Engineer: The target is D-alanine--poly(phosphoribitol) ligase subunit 2 from Actinomycetes: MTTSSNRPAPESTGDPGTVQTDLLRFLEKRTGRVWATDADVFGTGGLSSLFAMELVVHLERTYGISVRGADLRMENFRTVLQMAALVERLRPPASGGPGA

The starting antibody Fv, numbered sequentially along each chain, is: VH: EVQLVESGGGLVQPGGSLRLSCAASGFTSGFTAIHWVRQAPGKGLEWVASIMVFLDLPSYADSVKGRFTISADTSKNTAYLQMNSLRAEDTAVYYCARLDFTRIRIGGELGLELNNYWGQGTLVTVSS VL: DIQMTQSPSSLSASVGDRVTITCRASQSIVNYLAWYQQKPGKAPKLLIYSASTLQSGVPSRFSGSRSGTDFTLTISSLQPEDFATYYCQQILSEPLTFGQGTKVEIK

Folding the sequences together gives this model.
Amino acid sequence: MTTSSNRPAPESTGDPGTVQTDLLRFLEKRTGRVWATDADVFGTGGLSSLFAMELVVHLERTYGISVRGADLRMENFRTVLQMAALVERLRPPASGGPGA
Amino acid sequence: EVQLVESGGGLVQPGGSLRLSCAASGFTSGFTAIHWVRQAPGKGLEWVASIMVFLDLPSYADSVKGRFTISADTSKNTAYLQMNSLRAEDTAVYYCARLDFTRIRIGGELGLELNNYWGQGTLVTVSS
Amino acid sequence: DIQMTQSPSSLSASVGDRVTITCRASQSIVNYLAWYQQKPGKAPKLLIYSASTLQSGVPSRFSGSRSGTDFTLTISSLQPEDFATYYCQQILSEPLTFGQGTKVEIK
Repeated sequence: MTTSSNRPAPESTGDPGTVQTDLLRFLEKRTGRVWATDADVFGTGGLSSLFAMELVVHLERTYGISVRGADLRMENFRTVLQMAALVERLRPPASGGPGA
Repeated sequence: EVQLVESGGGLVQPGGSLRLSCAASGFTSGFTAIHWVRQAPGKGLEWVASIMVFLDLPSYADSVKGRFTISADTSKNTAYLQMNSLRAEDTAVYYCARLDFTRIRIGGELGLELNNYWGQGTLVTVSS
Repeated sequence: DIQMTQSPSSLSASVGDRVTITCRASQSIVNYLAWYQQKPGKAPKLLIYSASTLQSGVPSRFSGSRSGTDFTLTISSLQPEDFATYYCQQILSEPLTFGQGTKVEIK
């Protein structure tokens, strides 16, 4: 007797590729510019330091994470790639939760 | 009472140094960013420097890069502007300003509160 | 660097007049523009941020608008306490440049 309970897992909304794409869209909307995933967001011609907290809150709200203490570091926020890696490290393990 | 108080201004010869302080008091949340803005006599406002405190990320106007250093001491709720190699064109009233966002919960929902506060300024005069 | 061109440099108006001040950004800043009022001997005071959001405690006669890279501060009915110099500032990217200022003189 084989069980056929192979329901497709709910899609994860926090996949690194999806996170990068969402962040590129967020940055384009907020800055009116197109960004590369490895571009320095706060470098010459980048976002002002005024709006760094807006990025933090955006990540926390969108991905259900909490960015605190040691994670509030430039190496986690300098590029879209680094922010996506931070999200992956901090988000709950993938599951069939309500957000799927 | 919420306030920002600048100090450390004064008269200095060209090539000299001064250190400005900006002491914050009465705030319910620690600052996440502090700015220095200057105004030469009879002139408009000029942004000088900013620091994003929680990332230790300073930035500077081209006119002051390499000469000025912004820093902050969160344990003292104080920001600083170290000014070296001063020039006559640095003569101005120097304002510190808190223009930042802090995280806030409104009905359990995460959001942002804008802070906008200015000190009354401290005069720096660079003259022979 | 993003340049902010503010006009006029000065104007004279009577109490009750509608006053309009404009800033043009040299490139897109989306809605990342602030308006400040400064009275002689005082620090600047934020009136409007995000181009059109009125700061708490600022009278409703002040308003801001955006059309592309053109931004407008409007005072719908000028009051005696509105004698001041007004500045725009772009806050999208460093350097956080200001316009040159507009001095409003009451006749």

Where does it sit?

Analyst: On a mostly helical face. The heavy chain covers the target's L50, M53, V57 and M74, with heavy R103 forming a salt bridge to E60. The light chain meets the target's R30, T31, S48 and F51. All structures and binding effects here are computed estimates that experiments would have to confirm.

Engineer: In the first trial, is heavy L55->Y + light I91->L a tighter or looser binder than the start?

Analyst: Neither; predicted affinity is about the same. In CDR-H2, tyrosine keeps leucine's contacts with the target's R73 and M74 and adds a hydrogen bond to M74's backbone. In CDR-L3, residue 91 keeps the target's L50 but loses F51. The start remains the current lead.

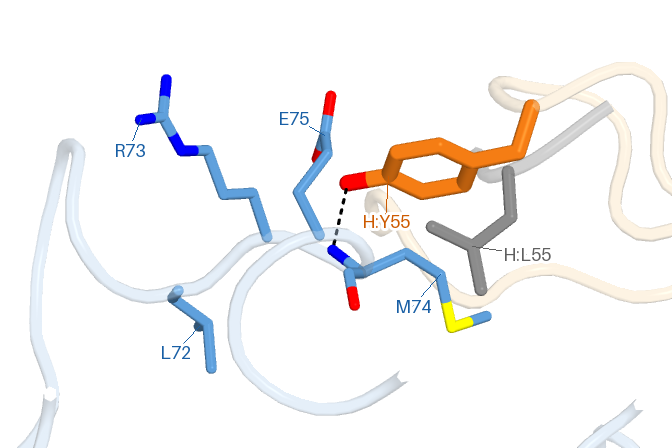
Heavy L55->Y by the target's R73 and M74, with the old side chain gray, the new one orange and target residues blue. Each close-up shows one of several predicted models, with close polar atoms joined by dashes; some don't hold up in repeat predictions, and the text doesn't count them.

Engineer: How would heavy T32->R + heavy L99->P change engagement?

Analyst: It weakens predicted engagement sharply. Residue 32 in CDR-H1 still only grazes the target's M53, and residue 99 still meets L50, but heavy F101, R103 and L110 each lose a contact. Proline may distort CDR-H3, though the arginine could also be responsible.

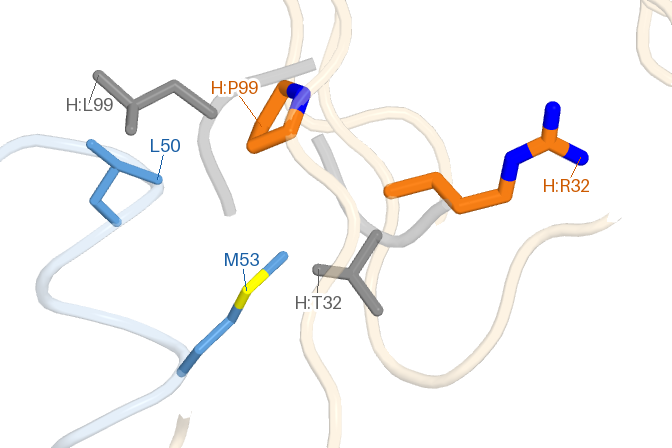
Heavy T32->R + heavy L99->P with the target's L50 and M53.

Engineer: Does heavy G111->Y + light I91->A compromise binding?

Analyst: No, it roughly matches the current lead in the predictions. The CDR-H3 tyrosine merely brushes the target's R61, as glycine did V57. Alanine gives up the target's L50 and F51 while its backbone hydrogen-bonds to S48, so bulk at light 91 seems dispensable. Neither is kept.

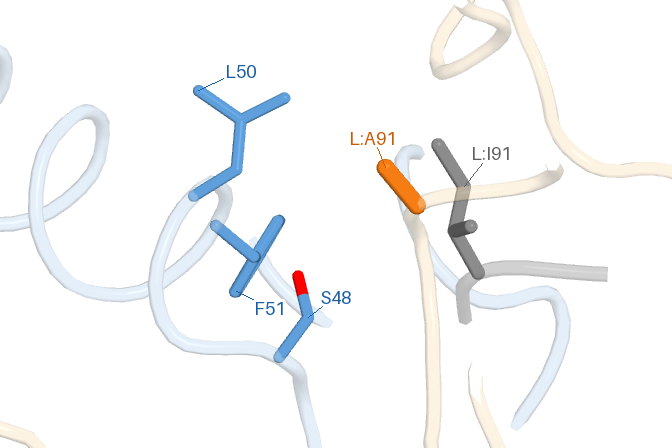
Light I91->A with the target's S48, L50 and F51.

Engineer: Is light E94->L a stronger binder?

Analyst: No, it is predicted to be weaker. Both side chains rest against the target's S48, but leucine cannot make glutamate's hydrogen bond to S49. Heavy F54 and F101 also lose contacts. This spot beside two serines may prefer a polar residue.

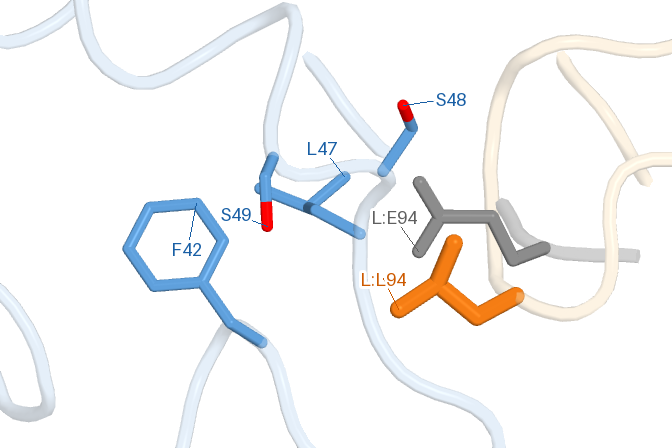
Light E94->L near the target's S48 and S49.

Engineer: Any benefit from heavy L110->I + light I91->F?

Analyst: No predicted benefit or harm, so neither is kept. Isoleucine holds the target's V57 and R61 but loses E60. Phenylalanine keeps the target's L50, loses F51 and gains a backbone hydrogen bond to S48. Light E94 trades its S49 bond for a backbone bond to G46, so the S49 bond appears replaceable.

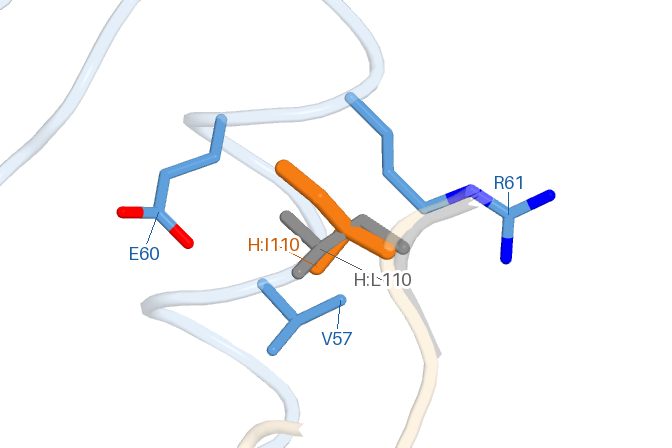
Heavy L110->I with the target's V57, E60 and R61.

Engineer: Is light V30->S tighter or looser?

Analyst: Tighter, as modelled, and it becomes the current lead. Valine in CDR-L1 leans on the target's T31, whereas serine hydrogen-bonds to the backbone of R30. A small polar side chain probably suits the exposed backbone at this helix end better.

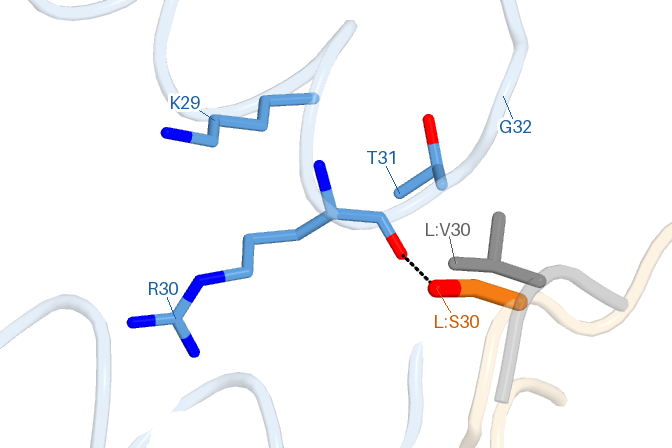
Light V30->S by the target's R30 and T31.

Engineer: What would light S28->H + light S93->Y do to engagement?

Analyst: They strengthen it in the predictions, and both join S30 in the current lead. The old serines hardly reach the target. Histidine in CDR-L1 now lies against the target's G32, and tyrosine in CDR-L3 against G46 and L47. Glycines leave backbone exposed for flat rings to cover, which may explain the gain, but neither substitution can take sole credit.

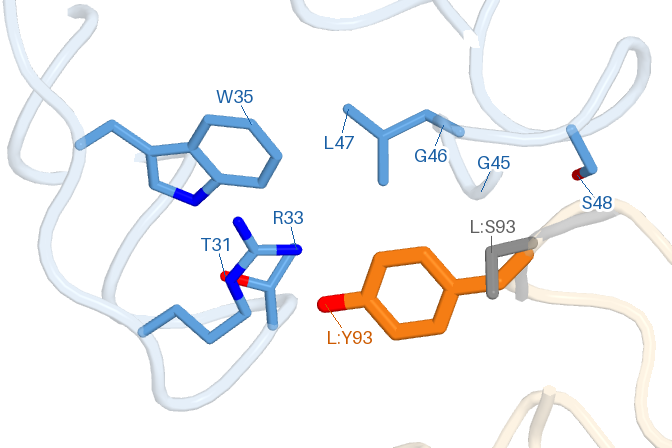
Light S93->Y along the target's G45, G46, L47 and S48.

Engineer: Does light L92->D compromise binding?

Analyst: Yes, severely, by prediction. This CDR-L3 leucine nestles among the target's T31, L47 and F51 while its backbone hydrogen-bonds to S48. Aspartate loses all of that and gains a salt bridge to R30. The charge pair apparently cannot repay the lost hydrophobic fit and backbone bonds.

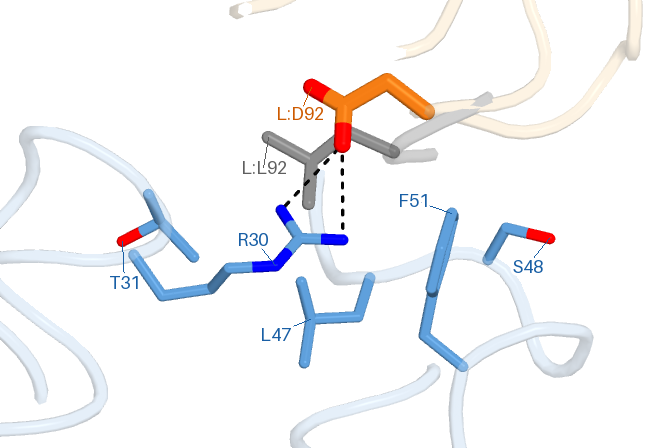
Light L92->D among the target's R30, T31, L47, S48 and F51.

Engineer: Is light A51->V stronger than the current lead?

Analyst: No, computed binding is about equivalent. Neither side chain at this CDR-L2 position makes lasting contact with the target, and alanine stays.

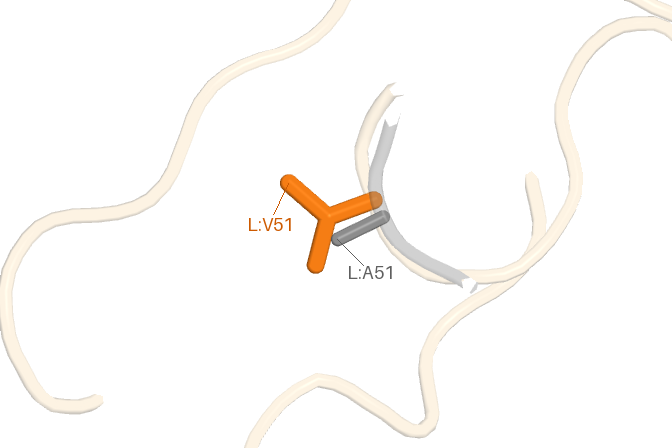
Light A51->V, with no target residue close enough to draw.

Engineer: Any benefit from light Y93->S + light E94->L?

Analyst: None; it is a large predicted liability. Serine keeps the target's L47 but loses G46. Leucine stays against S48 but loses the backbone bond to G46 that glutamate makes in the current lead. Several heavy-chain contacts go too. The drop exceeds the earlier one for E94->L alone, suggesting that Y93 contributes, although the backgrounds differ.

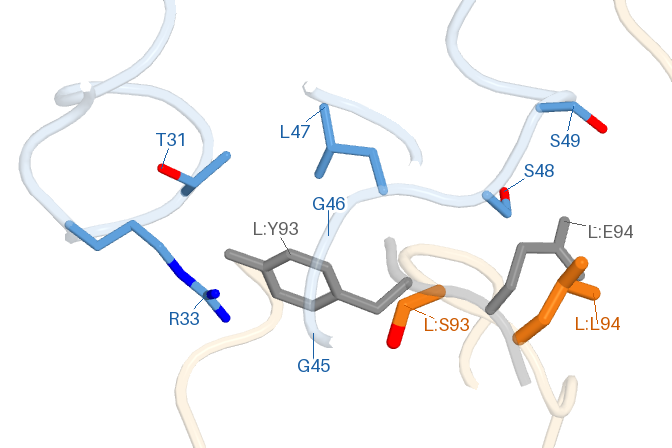
Light Y93->S + light E94->L beside the target's G46, L47, S48 and S49.

Engineer: Does heavy F31->P bind more tightly or more loosely?

Analyst: Neither; modelled affinity is about level. This CDR-H1 residue has no consistent hold on the target before or after, which may be why proline is tolerated. It is not carried forward.

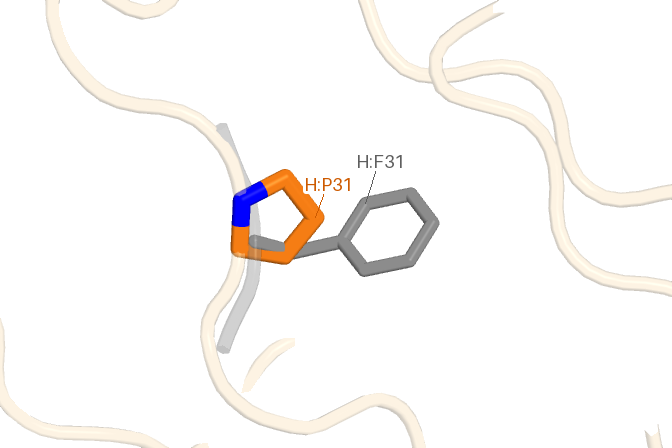
Heavy F31->P, with no target residue near enough to show.

Engineer: How would heavy L57->F + light E94->L affect engagement?

Analyst: It weakens predicted engagement. In CDR-H2, phenylalanine keeps the target's M74 but loses F42. Light 94 retains its G46 and S48 contacts, yet heavy M52 and light L92 each lose an interaction with S48. The cost may come from disturbing those neighbours.

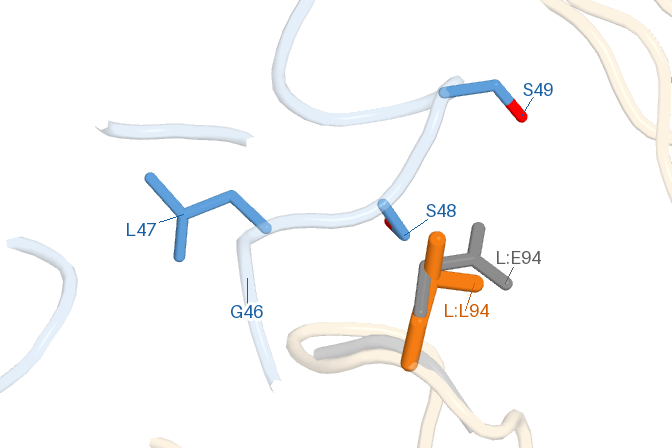
Light E94->L by the target's G46, L47, S48 and S49.

Engineer: Does light N31->D + light E94->L compromise binding?

Analyst: Yes, the prediction is weaker binding. Residue 31 in CDR-L1 stays clear of the target. Leucine keeps the G46 backbone bond but leaves S48, while light Y32 loses its hydrogen bond to R30 and light L92 loses one to S48. Every variant with L94 fares worse, though no single lost contact explains them all.

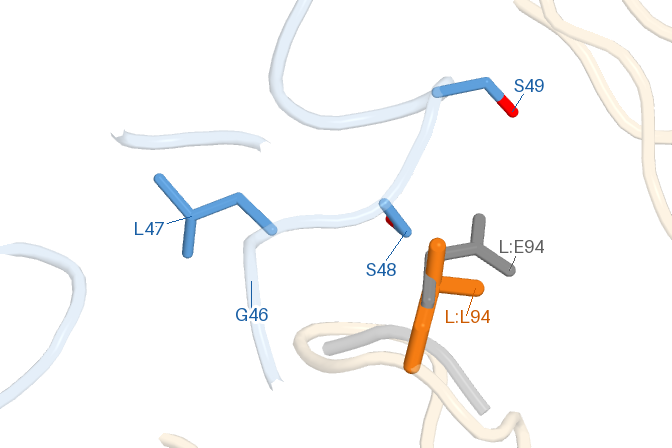
Light E94->L with the target's loop residues G46, L47 and S48.

Engineer: Is heavy D56->N + heavy L57->F a stronger binder?

Analyst: No, it is predicted to be equivalent, and the current lead stands. Residue 56 does not engage the target in either form, and this time phenylalanine keeps both of leucine's partners, F42 and M74. That points to light E94->L as the likelier cause of the earlier loss with heavy L57->F.

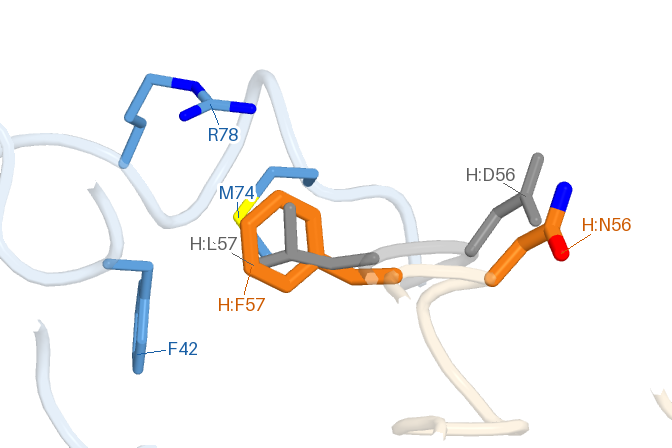
Heavy D56->N + heavy L57->F near the target's F42, M74 and R78.

Engineer: Any benefit from heavy L55->I + light L92->V?

Analyst: None; predicted binding falls steeply. Isoleucine keeps the target's M74 and exchanges R73 for R78. Valine retains one backbone bond to S48 but loses T31, L47 and F51, as aspartate did. Leucine's reach probably matters as well as its hydrophobicity, though the heavy substitution may share the blame.

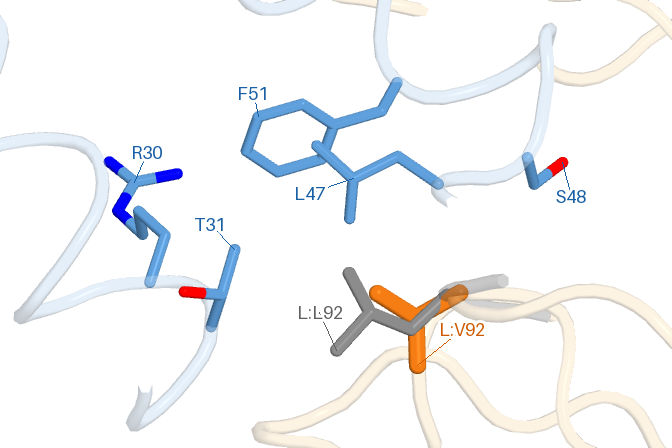
Light L92->V with the target's T31, L47, S48 and F51.

Engineer: Which design comes out best overall?

Analyst: The one with light S28->H + light V30->S + light S93->Y and the original heavy chain. It has a confidently modelled interface and is predicted to bind far better than the start: VH: EVQLVESGGGLVQPGGSLRLSCAASGFTSGFTAIHWVRQAPGKGLEWVASIMVFLDLPSYADSVKGRFTISADTSKNTAYLQMNSLRAEDTAVYYCARLDFTRIRIGGELGLELNNYWGQGTLVTVSS VL: DIQMTQSPSSLSASVGDRVTITCRASQHISNYLAWYQQKPGKAPKLLIYSASTLQSGVPSRFSGSRSGTDFTLTISSLQPEDFATYYCQQILYEPLTFGQGTKVEIK

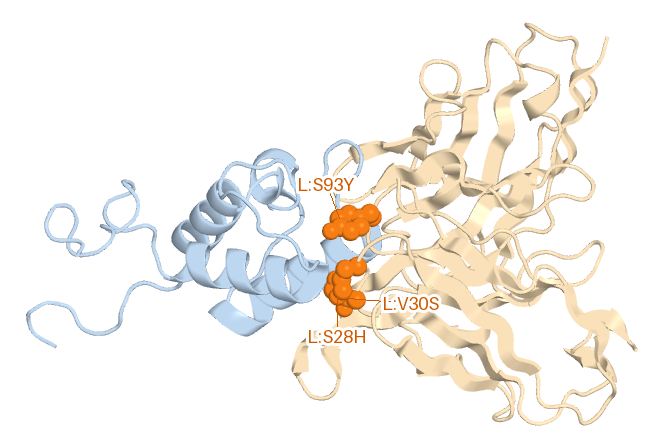
The final complex, with the target pale blue, the binder pale orange and the side chains changed from the start as orange spheres.

Engineer: So what does this target want from a binder?

Analyst: The predictions favor hydrophobic coverage with polar partners at the edges. In the best design, heavy F54, L99, F101, L110 and L112 cover the target's helix from L50 to V57, and heavy L55 and L57 meet M74. Heavy R103 and E109 pair with the target's E60 and R61. Several of these positions are never varied, so their importance is inferred from contacts.

The clearest preferences are on the light chain: leucine at 92 against the target's T31, L47 and F51, glutamate at 94 beside S48, a small hydrogen-bonding residue at 30, and rings at 28 and 93, taken together, over the glycine-containing loops. Light 91 seems tolerant of different sizes, and substitutions away from the interface bring no predicted gain. The predictions argue against shortening or charging light 92, putting leucine at light 94, and combining heavy R32 with P99.